# Mutating an antibody Fv against a histidine-containing protein

The target was a small histidine-containing protein annotated as a transferase. Its binding site combined a largely nonpolar helical surface with neighbouring strands and loops bearing charged residues.

Target sequence: MIEFKVCIKSTDDANKFVQKNSRFKDYDGDYIFGRYVIDFCSILGVLSVGIGKPCRVIYHCDNIELCNKYKEAIKEWIVEE

Starting Fv: VH: EVQLVESGGGLVQPGGSLRLSCAASGFTEPPPQSSWVRQAPGKGLEWVATILRVEGITYYLDSVKGRFTISRDSSKNTLYLQMNSLRAEDTAVYYCAPDGPDGFFYWGQGTLVTVSS VL: DIQMTQSPSSLSASVGDRVTITCKASQNIRRWLAWYQQKPGKAPKTLIYLSSTLHTGVPSRFSGSGSGTDFTLTISSLQPEDFATYFCLQARDVPFTFGQGTKVEIK

This is the structural model for those sequences.
């Protein structure tokens, strides 16, 4: 499993983010803000919990190569701690 | 404590209009979404519309799209449902549900809308 | 649209019985499933969300399980105040859809 901090800054970015996540849905992914845990493939969920805030994304995959591909796919939204 | 008070229901003829209101108080944080859910007499629950706090994005049940408009006045903590071109099948108790994307946690007591000649 | 099929549509039970109600989704909704209790003339009351998380103040005799398409609400020892209609809700995507309900009646 791998975790990142991400920041989705616009509605367009939210759509892109969810579209990219849909290519990785063989394993579960969670988008987390505060108490809210959202399916990372849910555009309504991602939009609902807010835009412009740091959130956590967790990809529940043990395959290192697939985790690296996922990191590369979402790298434009990853923020440093 | 969270309190929700729906109002604006009543008897109306087909083709008529009503505006429902839901006054909310007691939230420590603004809910990320607010919805209307209805229940026809003796029937199950049916989601009607949702408005997101972020950017005011709206979603509607197909059968009410174009006739109903969900809106929110954040300064009054009030959710609205403007219902136009009402039909007999819109007869129901309407509940407001200001909640998160993980479910409807708070429900008002409902306001009855009756559409009949 | 995601359809929710709830069963049974009604059941009769005695105080103290273990009651199980099921809900099946037409698509994978992971854990985005909630359960509600409604008594006649009253608004629904939230029991469970995220498939298995008890809402604040809900008695521990209520439990939920399942993920994906098959979900279960269990009342471990039925109490007199539990005679009501129970609904499931998929909360994953619009249109949000409810099961048709399960009426739990006293035997």
């Amino acid at each position: 499993m791998i975790e990142f901090k991400v920041c989705i800054k616009s509605t367009d970015d939210a759509n892109k983010f969810v579209q990219k996540n849909s290519r990785f849905k063989d394993y579960d992914g969670d988008y987390i803000f505060g108490r809210y845990v959202i399916d990372f493939c849910s555009i309504l969920g991602v939009l609902s919990v807010g835009i412009g805030k740091p959130c956590r994304v967790i990809y529940h995959c043990d395959n290192i190569e697939l985790c690296n591909k996922y990191k590369e796919a979402i790298k434009e939204w990853i923020v440093e701690e | 404590e969270v309190q929700l008070v729906e109002s604006g229901g009543g008897l109306v003829q087909p083709g008529g209009s009503l505006r429902l209101s839901c006054a909310a108080s007691g939230f420590t944080e603004p809910p990320p979404q607010s919805s209307w859910v209805r229940q026809a007499p003796g029937k199950g629950l049916e989601w009607v519309a949702t408005i997101l706090r972020v950017e005011g994005i709206t979603y509607y049940l197909d059968s009410v799209k174009g006739r109903f408009t969900i809106s929110r006045d954040s300064s009054k903590n009030t959710l609205y449902l403007q219902m136009n071109s009402l039909r007999a099948e819109d007869t129901a108790v309407y509940y407001c549900a200001p909640d998160g994307p993980d479910g409807f946690f708070y429900w008002g007591q409902g306001t009855l809308v009756t559409v009949s000649s | 649209d995601i359809q929710m099929t709830q069963s049974p549509s009604s059941l009769s039970a005695s105080v103290g019985d273990r009651v199980t109600i099921t809900c099946k989704a037409s698509q994978n909704i992971r854990r985005w499933l909630a359960w509600y209790q409604q008594k006649p003339g009253k608004a629904p009351k939230t029991l469970i969300y995220l498939s298995s998380t008890l809402h604040t103040g809900v008695p521990s005799r209520f439990s939920g399980s399942g993920s994906g398409t098959d979900f279960t609400l269990t009342i471990s020892s039925l109490q007199p105040e539990d005679f009501a209609t129970y609904f499931c809700l998929q909360a994953r995507d619009v249109p949000f859809t409810f099961g048709q309900g399960t009426k739990v009646e006293i035997k």

Residues are numbered sequentially along each chain, and binder residues carry a VH or VL label. All structures and binding outcomes here came from computation rather than experiment.

Initially, VH CDR-H2 lay against target L44, L47 and S48, while CDR-H3 reached R35 and I38. VL CDR-L1 faced target D28, D30 and the V37–D39 strand. Each step was compared with the parent sequence, the best design up to that point.

## Step 1: VH I57V

VH I57V left predicted binding about the same. Both side chains at this CDR-H2 position only grazed target L47, so the deleted methyl group probably contributed little.

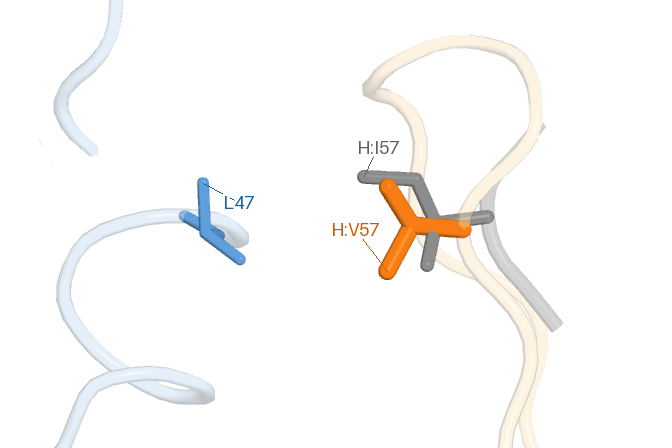
VH I57V near target L47, with the old side chain gray, the new one orange and target residues blue. In every panel, a dashed line is a polar contact in that particular model; the description keeps to bonds found in a majority of the models.

## Step 2: VH L52E and VL R30K

With VH L52E and VL R30K, predicted affinity decreased sharply, and the complex could not be modelled reliably. VH L52 had rested on target L47 and S48, a plausibly poor setting for a charge. VL R30 had formed salt bridges with target D28, D30 and D39 and a hydrogen bond to the G29 backbone, a network lysine may struggle to span. Either mutation could have been responsible.

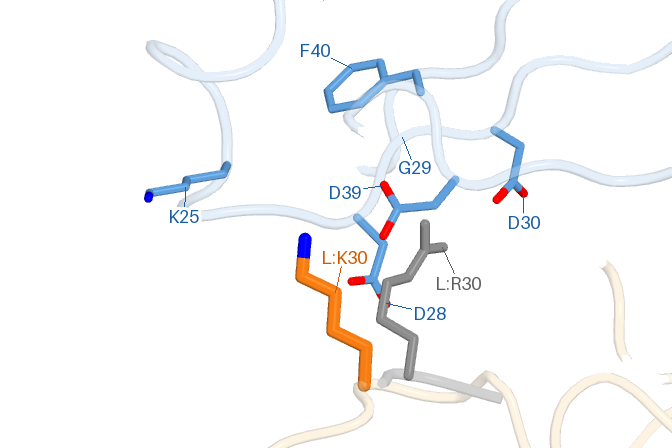
VL R30K near target D28, G29, D30 and D39.

## Step 3: VH Y59F

Computed binding held steady with VH Y59F. This CDR-H2 ring lay against target L44 with or without its hydroxyl, suggesting a mainly nonpolar role.

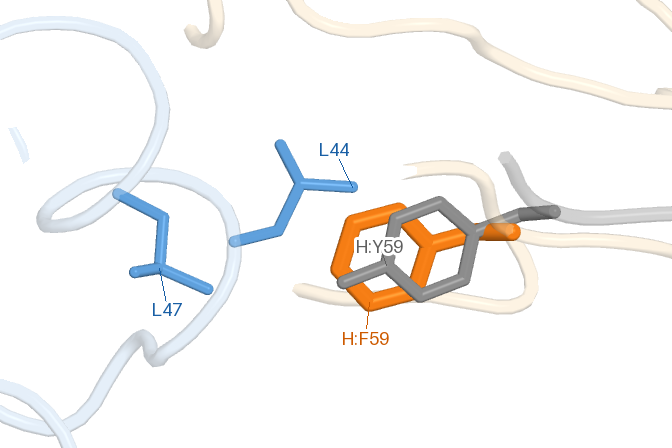
VH Y59F beside target L44 and L47.

## Step 4: VH Y59H and VH D102E

The pair VH Y59H and VH D102E came out behind in the prediction, with no dependable binding geometry. Histidine made the partner of target L44 more polar, while glutamate lengthened the CDR-H3 side chain that had paired with target R35. Their effects could not be separated.

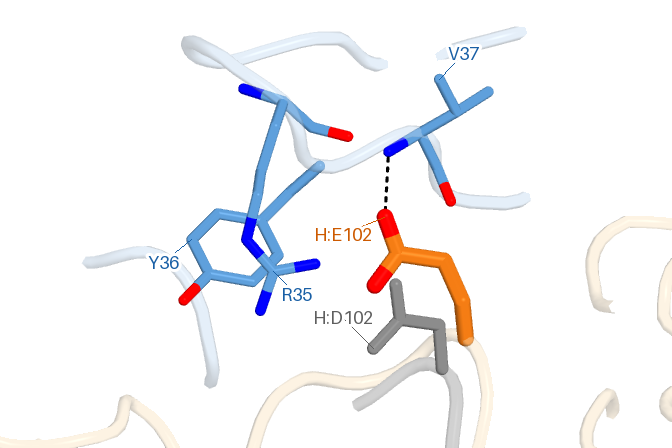
VH D102E near target R35, Y36 and V37.

## Step 5: VL R30H

VL R30H was predicted to bind more weakly, and its placement was uncertain. Histidine is shorter than arginine and mostly neutral, so it probably could not maintain the salt bridges to the target's aspartates.

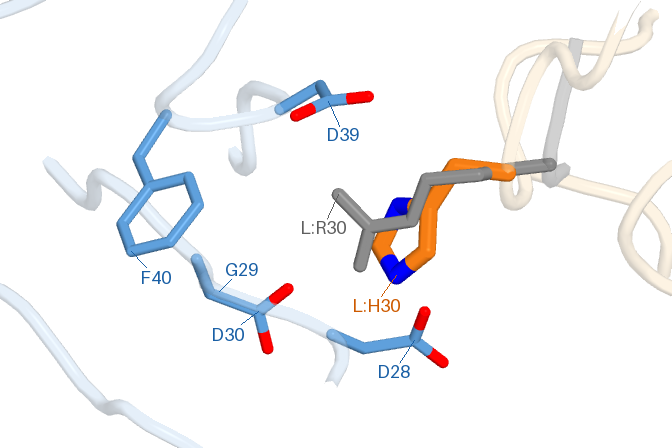
VL R30H beside target D28, D30 and D39.

## Step 6: VL R30E

Computed binding went down steeply with VL R30E, again without a trustworthy complex. Reversing the charge presumably replaced attraction to target D28, D30 and D39 with repulsion.

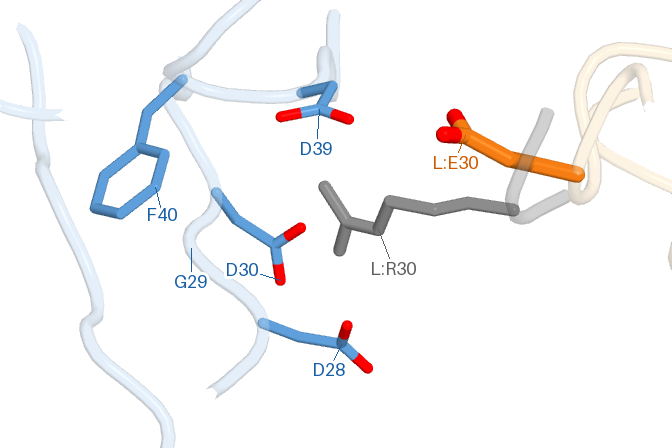
VL R30E near target D28, G29, D30 and D39.

## Step 7: VH V54L and VL L50I

Together, VH V54L and VL L50I scarcely changed predicted affinity. In CDR-H2, leucine only brushed target I51, where valine had sat snugly. In CDR-L2, isoleucine made closer contact with target V37 than leucine had. These changes may have cancelled, or both may have been minor.

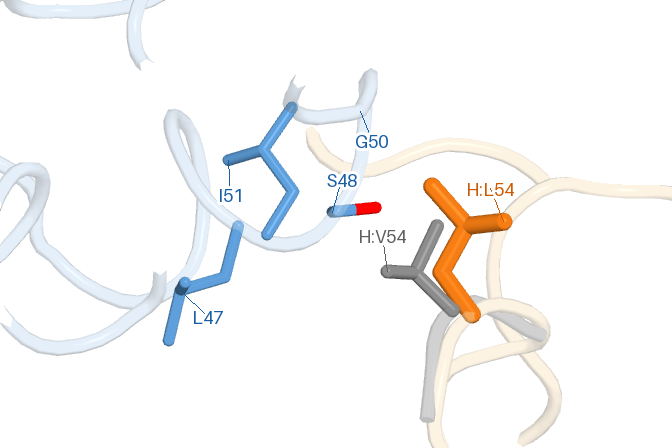
VH V54L near target L47, S48 and I51.

## Step 8: VH Y59P

VH Y59P finished level with the parent sequence in the prediction. Proline still contacted target L44, so an aromatic ring appeared unnecessary there.

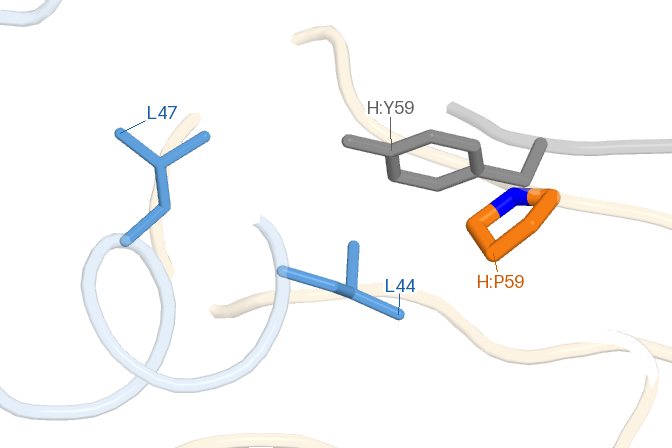
VH Y59P next to target L44 and L47.

## Step 9: VH D102Q

Predicted binding was essentially unchanged by VH D102Q. Glutamine gave up the salt bridge to target R35, but lay against Y36 and hydrogen-bonded to the V37 backbone, apparently an even trade. The starting design remained the parent sequence.

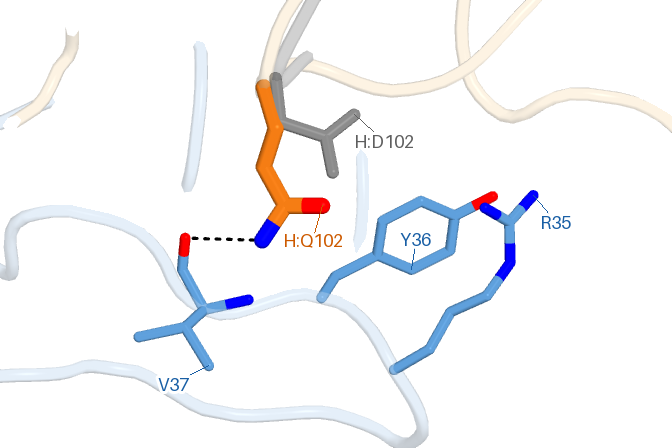
VH D102Q alongside target R35, Y36 and V37.

## Step 10: VH Q33L and VL R31F

Combining VH Q33L with VL R31F increased predicted affinity greatly. In CDR-H1, leucine skimmed target L44 and S48, just as glutamine had. In CDR-L1, phenylalanine replaced a salt bridge to target D30 with nonpolar contact on V37.

Elsewhere, VH E55, I57 and D102 settled against target T11, L47 and Y36, respectively, while VL R30 lost its bridge to D39. Covering V37 may have helped, but neither mutation was tested alone. Both entered the parent sequence.

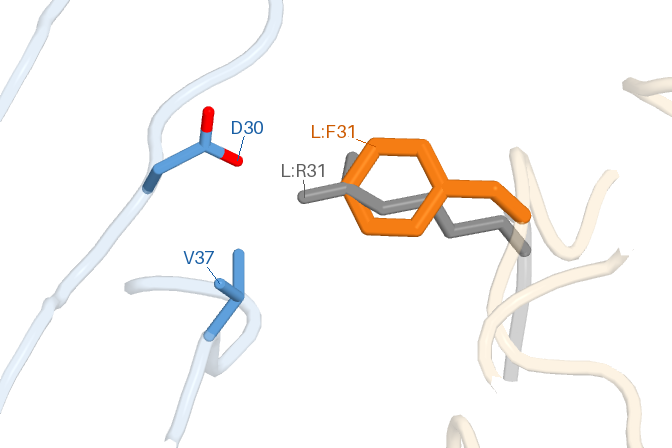
VL R31F near target D30 and V37.

## Step 11: VL R30T

Predicted binding was much weaker with VL R30T, and no reliable arrangement emerged. Arginine had still engaged target D28, D30 and the G29 backbone. A short, neutral threonine probably lacked both the reach and the charge.

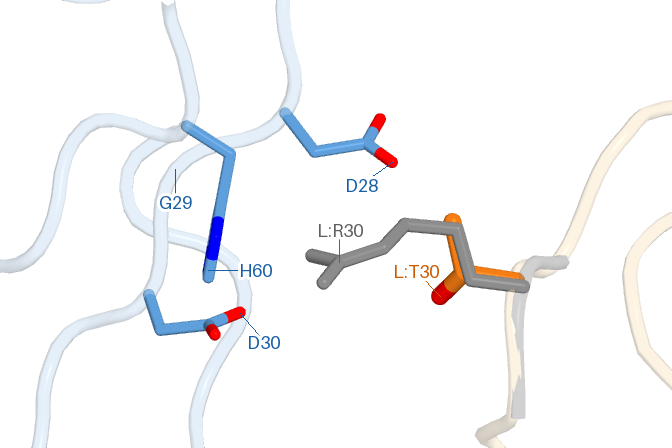
VL R30T overlaid on the parent structure, near target D28, G29, D30 and H60.

## Step 12: VH D102N

VH D102N came out far ahead in the prediction and was carried forward. Aspartate had paired with target R35 and touched Y36, whereas asparagine hydrogen-bonded to the V37 backbone. Nearby, VH D99 took over the R35 salt bridge and hydrogen-bonded to target Y36.

The gain probably came from adding hydrogen bonds while keeping R35 paired. Glutamine had reached the same backbone without recruiting VH D99, which could reflect its extra length or the different parent sequence.

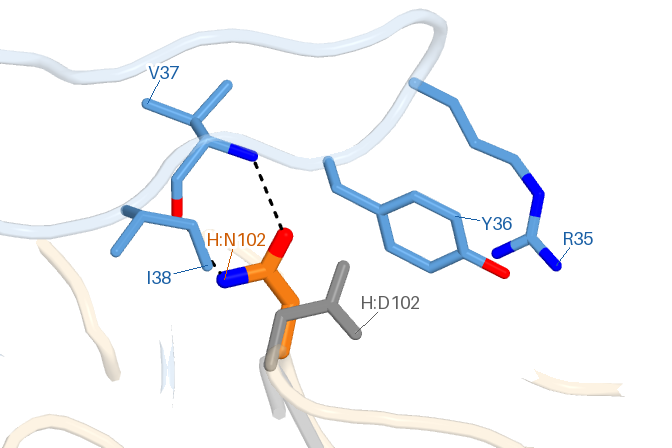
VH D102N beside target R35, Y36, V37 and I38.

## Step 13: VL W32F

VL W32F made no real difference to computed binding and was not retained. Phenylalanine preserved the CDR-L1 contact with target V37, I38 and D39, but lacked tryptophan's hydrogen bond to the V37 backbone. VL R30 regained its bridge to D39, perhaps compensating.

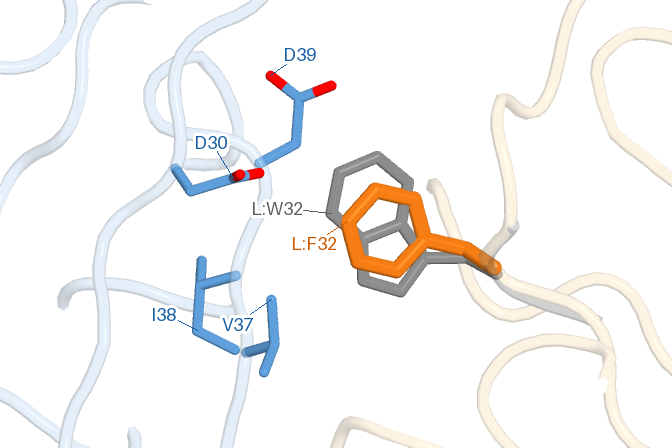
VL W32F near target V37, I38 and D39.

## Step 14: VH P32A and VH Y59H

The variant with VH P32A and VH Y59H was predicted to bind far more weakly. In CDR-H1, alanine kept proline's contacts with target Y36 and S48 but lost V49, as did VH P101. Histidine still touched target L44. Looser packing around V49 may explain the drop, but VH Y59H appeared in both this pair and the one in step 4, so it also remained suspect.

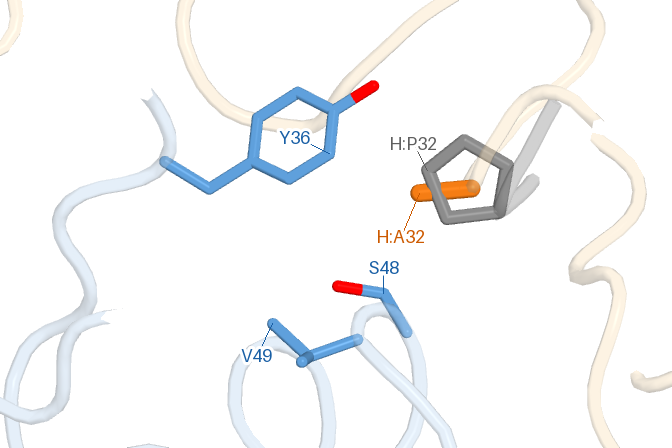
VH P32A near target Y36, S48 and V49.

## Step 15: VL H55W

Computed binding went up with VL H55W, which joined the parent sequence. Histidine at this CDR-L2 position had made no consistent target contact, whereas tryptophan reached target R35. VH F105 also closed against R35, and VH L52 against L44. Aromatic rings suit arginine's long chain and flat, charged tip, which plausibly explains the gain.

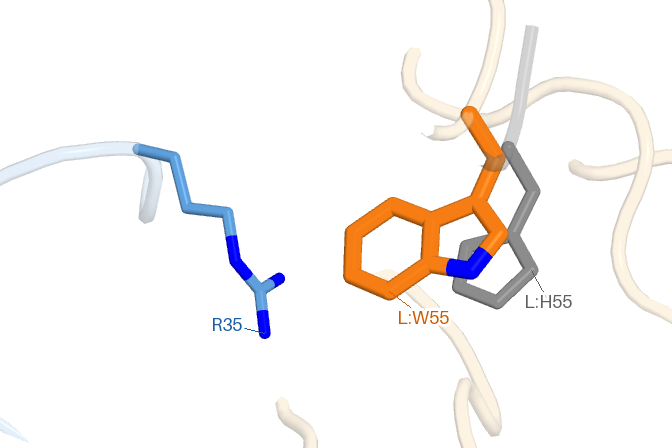
VL H55W beside target R35.

## Step 16: VL W32F

On the updated parent sequence, VL W32F left predicted affinity about where it was. The ring again covered target V37 through D39 without the backbone hydrogen bond, while VL R30 gained bonds to D39 and the G29 backbone. Tryptophan was kept.

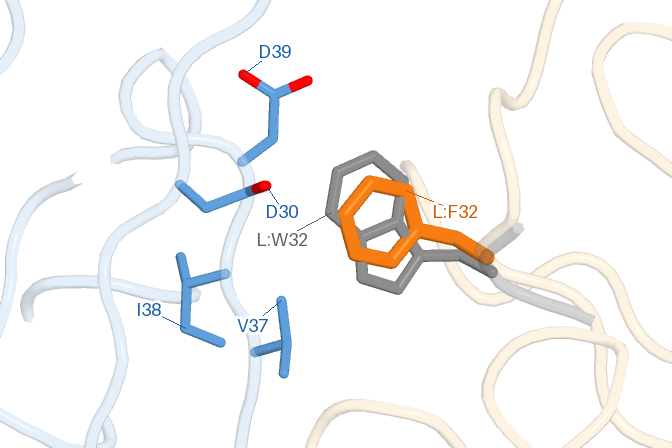
VL W32F alongside target D30, V37, I38 and D39.

## The final design

The best design came from step 15 and carried VH Q33L, VH D102N, VL R31F and VL H55W. It was predicted to bind far more tightly than the starting Fv, with a confidently modelled interface.

Final Fv: VH: EVQLVESGGGLVQPGGSLRLSCAASGFTEPPPLSSWVRQAPGKGLEWVATILRVEGITYYLDSVKGRFTISRDSSKNTLYLQMNSLRAEDTAVYYCAPDGPNGFFYWGQGTLVTVSS VL: DIQMTQSPSSLSASVGDRVTITCKASQNIRFWLAWYQQKPGKAPKTLIYLSSTLWTGVPSRFSGSGSGTDFTLTISSLQPEDFATYFCLQARDVPFTFGQGTKVEIK

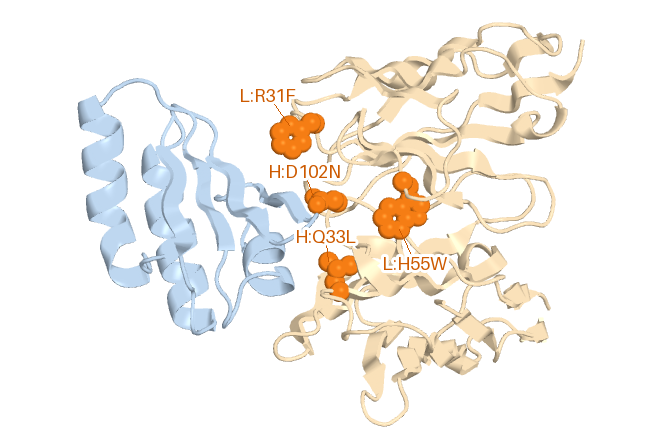
The final complex, with the target pale blue, the binder pale orange and side chains differing from the start as orange spheres.

## What this target wants from a binder

At target D28 and D30, the predictions favored the long, positive side chain of VL R30, with VL R92 pairing with nearby D39. Around target V37, they favored nonpolar cover from VL F31 and an aromatic at VL 32, plus a backbone hydrogen bond from VH N102. Target R35 was best served by an acid, VH D99, together with the rings of VL W55 and VH F105.

The target's helical surface was matched by nonpolar residues, including VH P32, L52 and P101 and VL F96. VH 59 tolerated tyrosine, phenylalanine or proline.

The predictions argued most clearly against short, neutral or acidic replacements for VL R30. VH L52E, P32A, Y59H and D102E and VL R30K also warranted caution, although each was tested only in a pair.